# Editing a nanobody against a sigma-70 factor

The target is the RNA polymerase sigma-70 factor from Sphingobacteriales.

Target sequence: MFMIQTEFDHIFRTYHAALCVYARGIVNDAHIAEDLVEDVFLNIWQRDDRKKAIVGDWRPFLYISVRNRCYSYLRQYKKTVPVEAIPLSIADEEDMEILYIEINRQVMQALEKLPEQCGKVVRMSYLENLSTSEIASRLGITESTVYNHKKRGISLLKEMLSGAVFYSIIDLLH

Starting nanobody: QVQLVESGGGLVQAGGSLRLSCAASGSISSFRLTGWYRQAPGKQRELVAAIMRRGKTGYADSVKGRFTLSRDNAKNTVYLQMNSLKPEDTAVYYCNVISSGSYWGQGTQVTVSS

This is the structural model for those sequences.
């Protein structure tokens, strides 16, 4: 009858970036991928039916929903897609965990190559999930200076990372 | 850190209109999601309107057709136009944004008298 309350903002923040990476791998277009992921989130939220509350883990439900939306898009708008570019079997929870680990590995490698000050700020934002004000306080610098270091670090990461990896993390670095 | 300031709440008769504003300290075009939530006494907080970064909007069934969400990037402000208000719309309305984290305003009271 009553599901464990999980606020929409928490679910969105937790899964949005990873789902965009996953969708990008299916449709091979970052903007279409984000559009499709947004469709899934809006659909889930607008179904205000407590009897359809998801029992258990939101992660598999979200990934299946995004995959199905991507396949629907491809069937409707692209008639020819290379078989190797579209996974025919559905990625399960283990495959998604491997993807998250690989994204983190690539980001960690790129972070090591950043100049010291912008690297420090970007690492605190990404690894410690600290806000601009928290970083400013801890480092004893202004929020404006934190913003400038982030902006430079993000620009350098864009050069070092593949578009799919960069796209998956850009919102987490703001 | 994103700071949010809501305004525009108040007392209105059923059938009336109000426009809520949410002014943000950061660029609203960079937010992954901006939403309006409401919480009536004794009820759970619910999302009533949302706009995604790419501009898609959504509305709860209870407000669809009556509420319109818009944004003004130049003023870093998101608006919720509420028309044909009903007593059941009475609640505290909260602005929420998702960027690097989840940020909330202090809330603004909307009271609709019959």
């Amino acid at each position: 009858m009553f599901m464990i309350q999980t606020e929409f903002d928490h679910i969105f923040r937790t899964y949005h970036a990873a789902l965009c990476v996953y969708a990008r791998g299916i449709v091979n277009d970052a903007h279409i991928a984000e559009d499709l992921v947004e469709d899934v989130f809006l659909n889930i939220w607008q179904r205000d039916d407590r009897k359809k509350a998801i029992v258990g883990d939101w992660r598999p439900f979200l990934y299946i929903s995004v995959r199905n939306r991507c396949y629907s898009y491809l069937r409707q708008y692209k008639k020819t897609v290379p078989v190797e570019a579209i996974p025919l079997s559905i990625a399960d929870e283990e495959d998604m965990e491997i993807l998250y680990i690989e994204i983190n590995r690539q980001v960690m490698q790129a972070l090591e190559k950043l100049p010291e000050q912008c690297g420090k700020v970007v690492r605190m934002s990404y690894l410690e999930n600290l806000s601009t004000s928290e970083i400013a306080s801890r480092l004893g610098i202004t929020e404006s200076t934190v913003y400038n270091h982030k902006k430079r670090g993000i620009s350098l990461l864009k050069e070092m990372l593949s578009g799919a990896v960069f796209y998956s993390i850009i919102d987490l670095l703001h | 850190q994103v700071q949010l300031v809501e305004s525009g709440g108040g007392l209105v008769q059923a059938g009336g209109s109000l426009r809520l504003s949410c002014a943000a300290s950061g660029s609203i075009s960079s937010f992954r999601l901006t939403g309006w939530y409401r919480q009536a006494p004794g009820k759970q907080r619910e999302l009533v309107a949302a706009i995604m970064r790419r501009g898609k909007t959504g509305y709860a069934d209870s407000v669809k057709g009556r509420f319109t969400l818009s944004r003004d990037n130049a003023k870093n402000t998101v608006y919720l136009q509420m028309n044909s208000l009903k007593p059941e719309d009475t609640a505290v309305y909260y602005c929420n944004v998702i960027s690097s984290g989840s940020y909330w305003g202090q809330g603004t009271q909307v009271t609709v008298s019959s």

All structures and binding effects described here are computed predictions, not measurements.

## 1. L33W+M52N+R54Y+I98Y

The binder's L33, M52 and I98 surround target F12, while its R54 forms a salt bridge with target D35. What does L33W+M52N+R54Y+I98Y do to binding?

Predicted binding is greatly reduced, and the starting design remains the running best. No reliable pose emerges. Disturbed packing around F12 is plausible, but no single edit can be blamed.

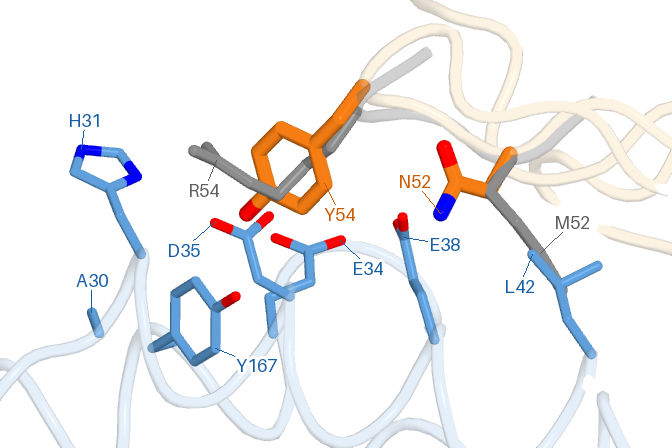
R54Y and M52N overlaid on the earlier pose near target H31, E34, D35, E38 and L42, with old side chains gray, new ones orange and target residues blue. Dashes in these pictures mark polar contacts in a single prediction; some don't hold up in repeat predictions, and the text doesn't count them.

## 2. G58N

Binder G58, in CDR2, grazes target L42, W45 and Q46. Does G58N help or hurt?

It hurts predicted binding badly. The mutant cannot be placed with confidence; perhaps there is no room for a side chain here.

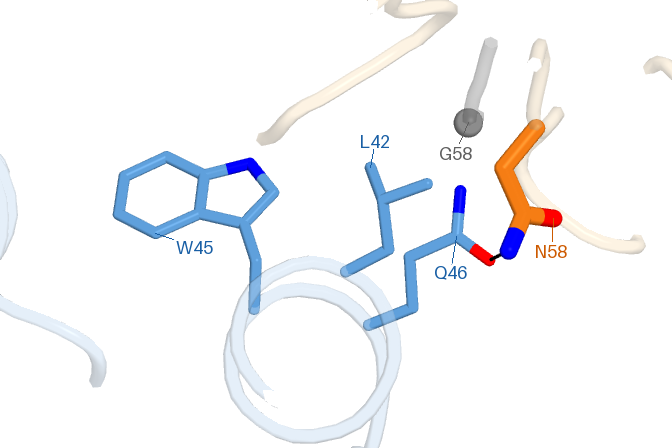
G58N beside target L42, W45 and Q46.

## 3. Y103G

Binder Y103, in CDR3, has no lasting contact with the target. Does Y103G make the binder weaker?

Yes, it is predicted to be weaker. Glycine makes no steady contact either, but the pose shifts. Binder R45 loses its salt bridge to target E7, and binder Y37 trades its hydrogen bond to target D9 for packing. Binder Y59 gains a backbone hydrogen bond to target Q46, while binder D61 approaches the like-charged target D48. The tyrosine may support the interface indirectly.

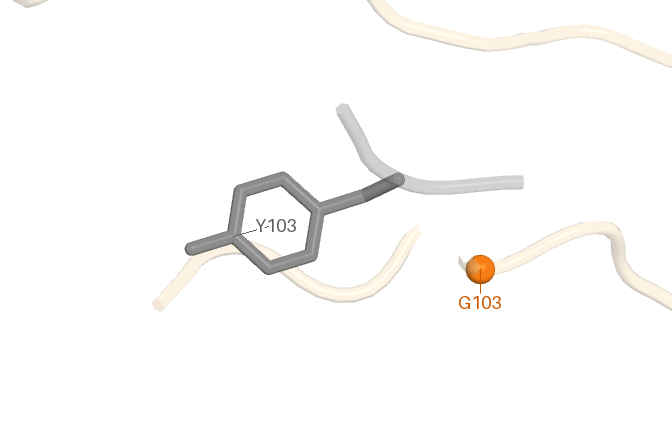
Y103G, with the old binder overlaid on the new pose and no target residue close enough to draw.

## 4. S30L+R53N+G58V+S99Q

Binder R53 pairs with target E34, G58 skims the target, and S30 and S99 make no steady contact. How does S30L+R53N+G58V+S99Q affect binding?

Modelled binding falls sharply, with no dependable pose. Losing the salt bridge or crowding position 58 could each contribute.

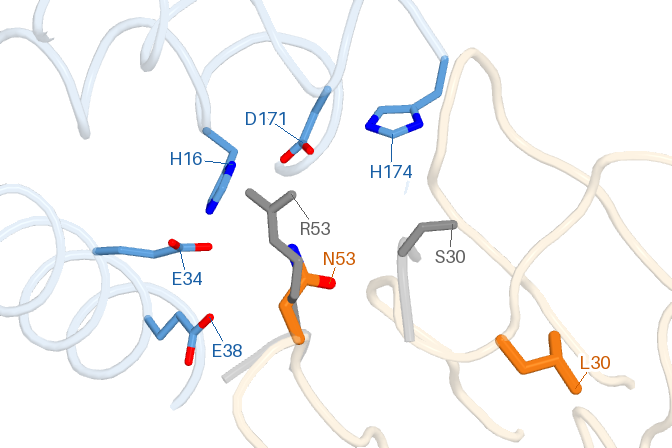
R53N and S30L overlaid on the earlier pose near target H16, E34 and E38.

## 5. M52V+R53Y+K56S+S100N

Binder M52 rests against target F12, E38 and L42. Binder R53 and K56 form salt bridges with target E34 and D39, while S100 has no regular partner. Does M52V+R53Y+K56S+S100N help or hurt?

It hurts, by prediction. The new contacts are uncertain, but removing two positive charges opposite an acidic helix is a possible cause.

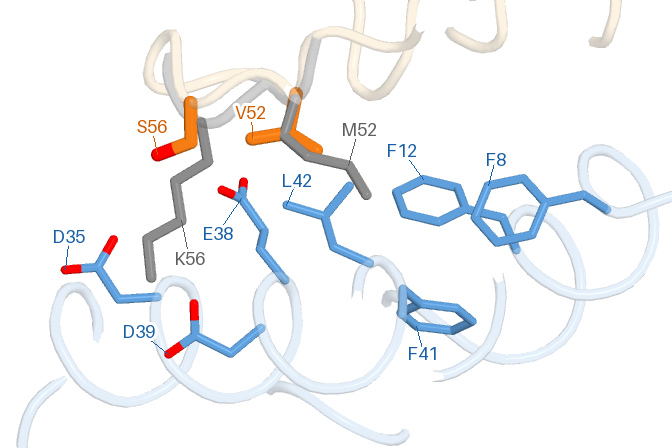
M52V and K56S overlaid on the earlier pose near target F12, D35, E38, D39 and L42.

## 6. R53H+Y59S+S100D+Y103P

Binder R53 pairs with target E34, and binder Y59 brushes target W45 and Q46; S100 and Y103 lack steady contacts. Does R53H+Y59S+S100D+Y103P weaken the binder?

Yes, computed binding is weaker, and the pose is unresolved. Mostly neutral histidine may replace arginine poorly, or proline may distort CDR3.

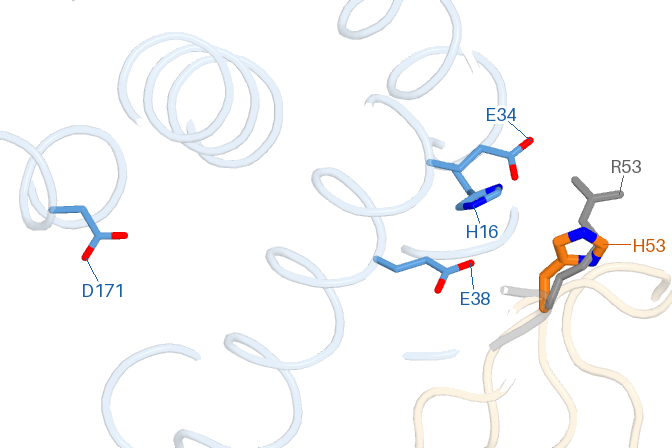
R53H near target H16, E34 and E38.

## 7. R54N

Binder R54 lies along target H31, E34, D35 and E38, with hydrogen bonds to H31 and E38 and a salt bridge to D35. What follows from R54N?

Predicted binding is essentially unaltered, and the edit is not kept. N54 retains the backbone hydrogen bond to E38 and adds one through its side chain. The pose shifts: binder K56 loses its hydrogen bond to target D35, binder Y59 gains one to target Q46, and binder D61 nears target D48. Gains may offset losses, leaving arginine dispensable.

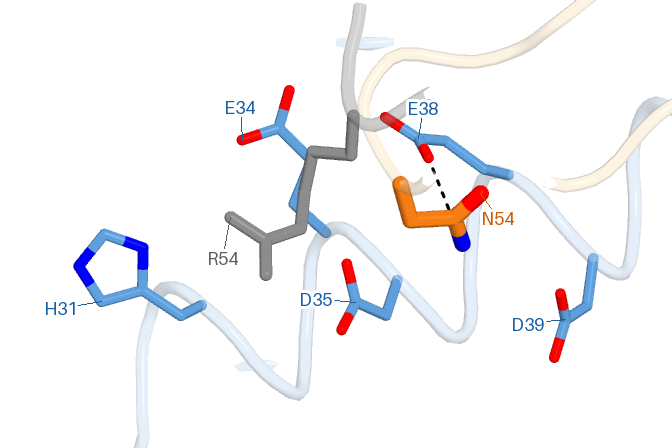
R54N among target H31, E34, D35, E38 and D39.

## 8. G58S

Binder G58 sits just within reach of target L42, W45 and Q46. Does the modest edit G58S help or hurt?

It hurts severely in the prediction, leaving no trustworthy pose. Since serine and asparagine both fail, the site probably needs glycine's tiny size or its backbone freedom.

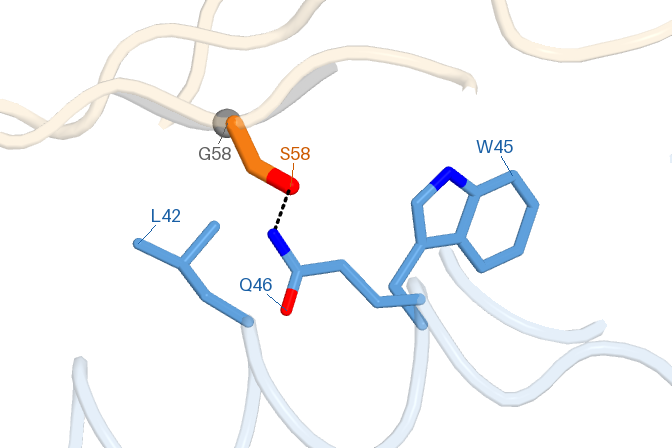
G58S beside target L42, W45 and Q46.

## 9. R54E

Binder R54 faces the target's acidic E34, D35 and E38. Does reversing its charge with R54E make a weaker binder?

Yes, weaker binding is predicted. E54 hydrogen-bonds to target H31 but lies against the negative E34, while binder K56 swaps its hydrogen bond to D35 for a salt bridge. Neutral asparagine is tolerated, so repulsion is the likely cost.

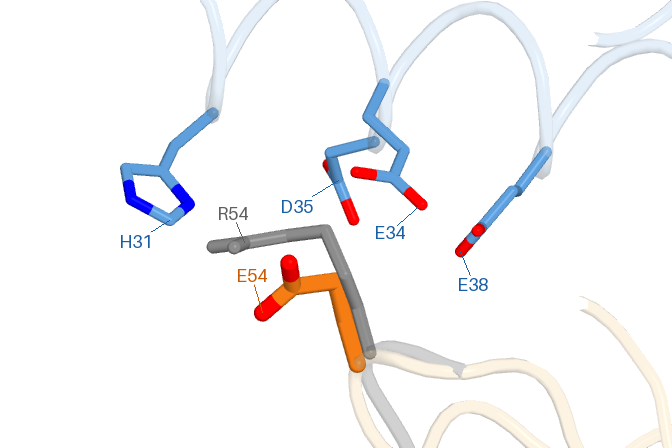
R54E among target H31, E34, D35 and E38.

## 10. K56I

Binder K56 forms a salt bridge with target D39 and a hydrogen bond to the backbone of target D35. What is the consequence of K56I?

Computed binding drops steeply, and no pose is convincing. Isoleucine can supply neither interaction, which suggests that lysine's charged tip matters here.

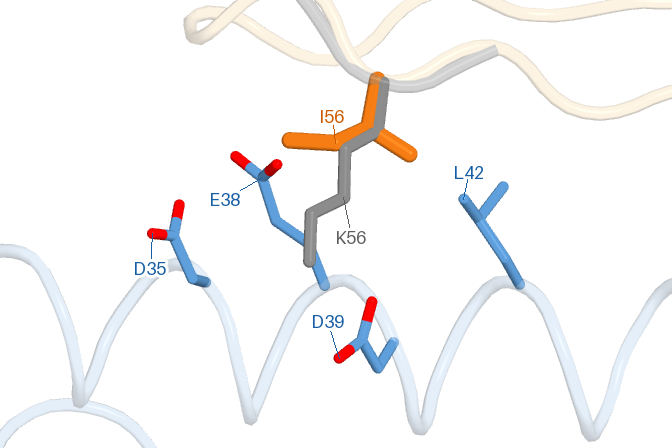
K56I overlaid on the earlier pose near target D35, E38, D39 and L42.

## 11. R32K+R54Q+K56P+S100R

Binder R32 leans on target F12 and H16, R54 and K56 engage the acidic helix, and S100 has no steady partner. Does R32K+R54Q+K56P+S100R help or hurt?

It is predicted to hurt greatly. The binder's placement is uncertain, though losing K56 is a reasonable suspect given K56I.

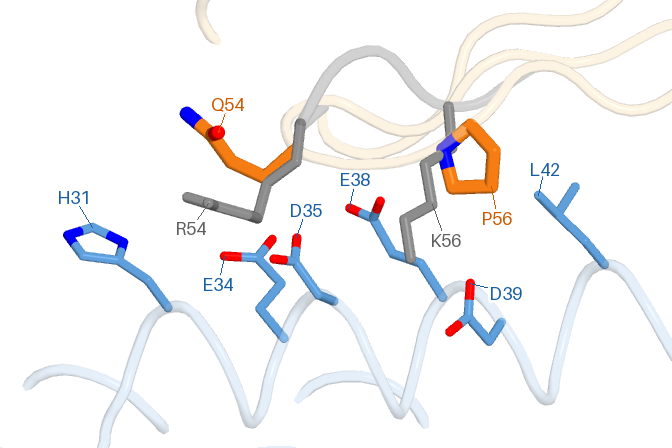
K56P and R54Q overlaid on the earlier pose near target E34, D35, E38 and D39.

## 12. S99G

Binder S99, in CDR3, makes no persistent target contact. Does S99G weaken binding?

No, predicted binding is about the same, and the starting design stays the running best. Glycine also finds no partner, so the serine hydroxyl seems to contribute little.

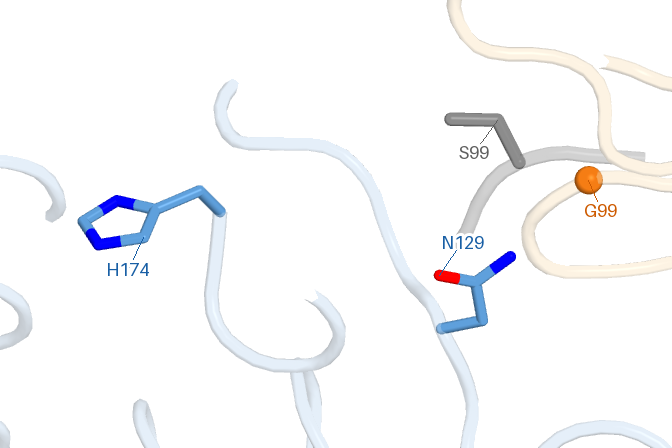
S99G with target N129 and H174.

## 13. L33Q+M52I+I98P+S100I

Binder L33, M52 and I98 all touch target F12, whereas S100 lacks a stable contact. How does L33Q+M52I+I98P+S100I change binding?

Expected binding is much reduced, with no settled pose. Polar glutamine and backbone-restricting proline may spoil the hydrophobic packing, but their effects cannot be separated from the others.

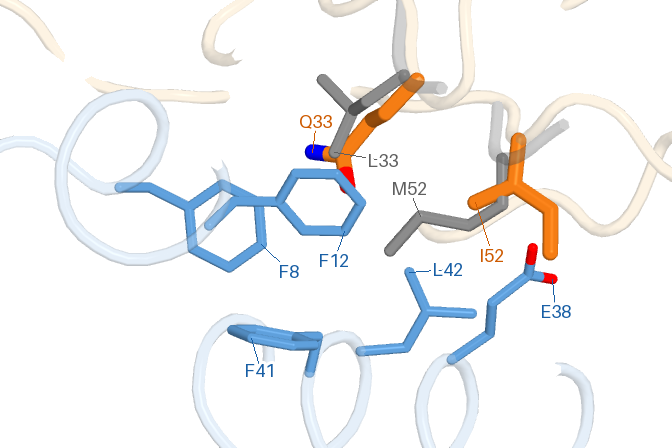
M52I and L33Q overlaid on the earlier pose near target F8, F12, F41 and L42.

## 14. T57I

Binder T57, in CDR2, only brushes target L42. Does T57I help or hurt?

It helps predicted binding, and this mutant becomes the running best. I57 still makes only glancing contact, but its neighbours gain: M52 reaches target F41, R53 makes a backbone hydrogen bond to target E38, and K56 settles against target L42. Isoleucine may work by adjusting how the loop sits.

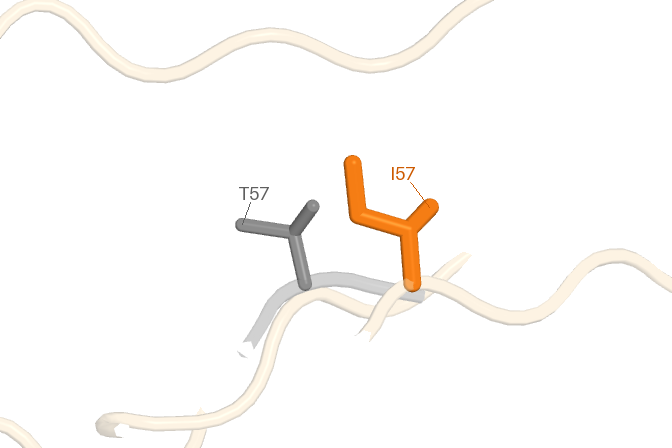
T57I, with no target residue near enough to draw.

## 15. M52F

In the running best, binder M52 nestles among target F12, E38, F41 and L42. Does M52F make the binder weaker?

No, it is predicted to be stronger, and M52F joins T57I in the running best. F52 touches the same residues, while binder K56 loses some packing against target D35. The contacts alone do not explain the gain; a rigid ring may fill this partly aromatic patch more snugly.

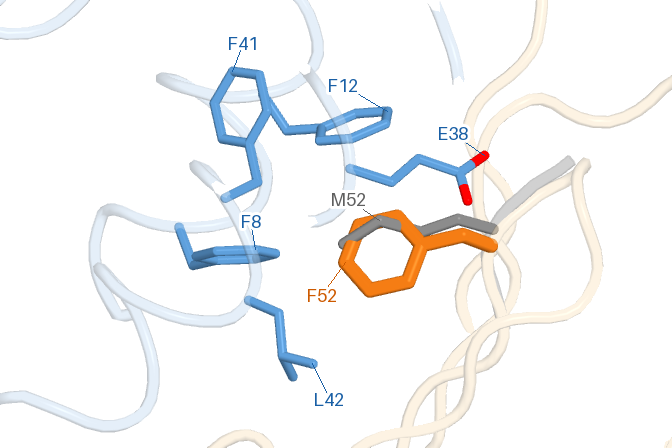
M52F among target F8, F12, E38, F41 and L42.

## 16. F31A+T34I+R54S+S100E

Binder F31, T34 and S100 have no steady target contacts, while binder R54 still spans target H31, E34, D35 and E38. What does F31A+T34I+R54S+S100E do to binding?

Predicted binding is enhanced, and all four edits are kept. S54 hydrogen-bonds to target E38 through backbone and side chain; the other three still lack steady contacts. Binder R53 gains packing against target E34, and binder S102 against target R13, while binder K56 loses its packing against target D39. Serine may suit E38, but asparagine makes similar bonds without a gain, so no single edit earns the credit.

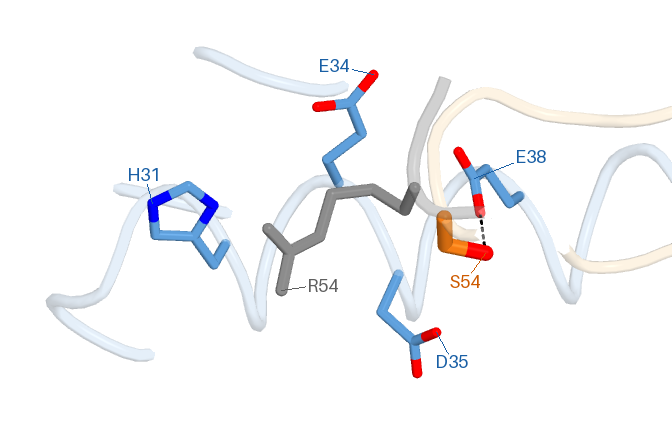
R54S among target H31, E34, D35 and E38.

## What this target wants

The overall best design carries F31A+T34I+M52F+R54S+T57I+S100E. It has a confidently modelled interface and is predicted to bind far better than the start.

Final sequence: QVQLVESGGGLVQAGGSLRLSCAASGSISSARLIGWYRQAPGKQRELVAAIFRSGKIGYADSVKGRFTLSRDNAKNTVYLQMNSLKPEDTAVYYCNVISEGSYWGQGTQVTVSS

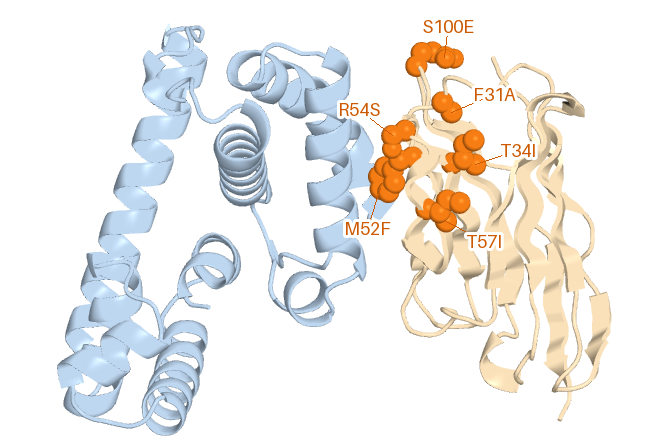
The whole final complex, with the target pale blue, the binder pale orange and side chains that differ from the start as orange spheres.

The predictions favor hydrophobic cover for target F8, F12, F41, L42 and W45, supplied by binder L33, L47, A50, F52 and I98, with phenylalanine preferred to methionine at 52. Around this patch, binder R32 meets target H16, and framework Y37 and W104 meet target D9.

Opposite the acidic helix, they favor lysine at binder position 56, pairing with target D35 and D39, and probably arginine at 53, pairing with target E34, though 53 is never edited alone. Position 54 accepts a small, neutral hydrogen-bonding side chain, and isoleucine is preferred to threonine at 57.

They disfavor a negative charge at binder position 54, removing K56, adding a side chain at G58 and stripping Y103 to glycine. The last two suggest that even residues with little direct contact can be worth preserving.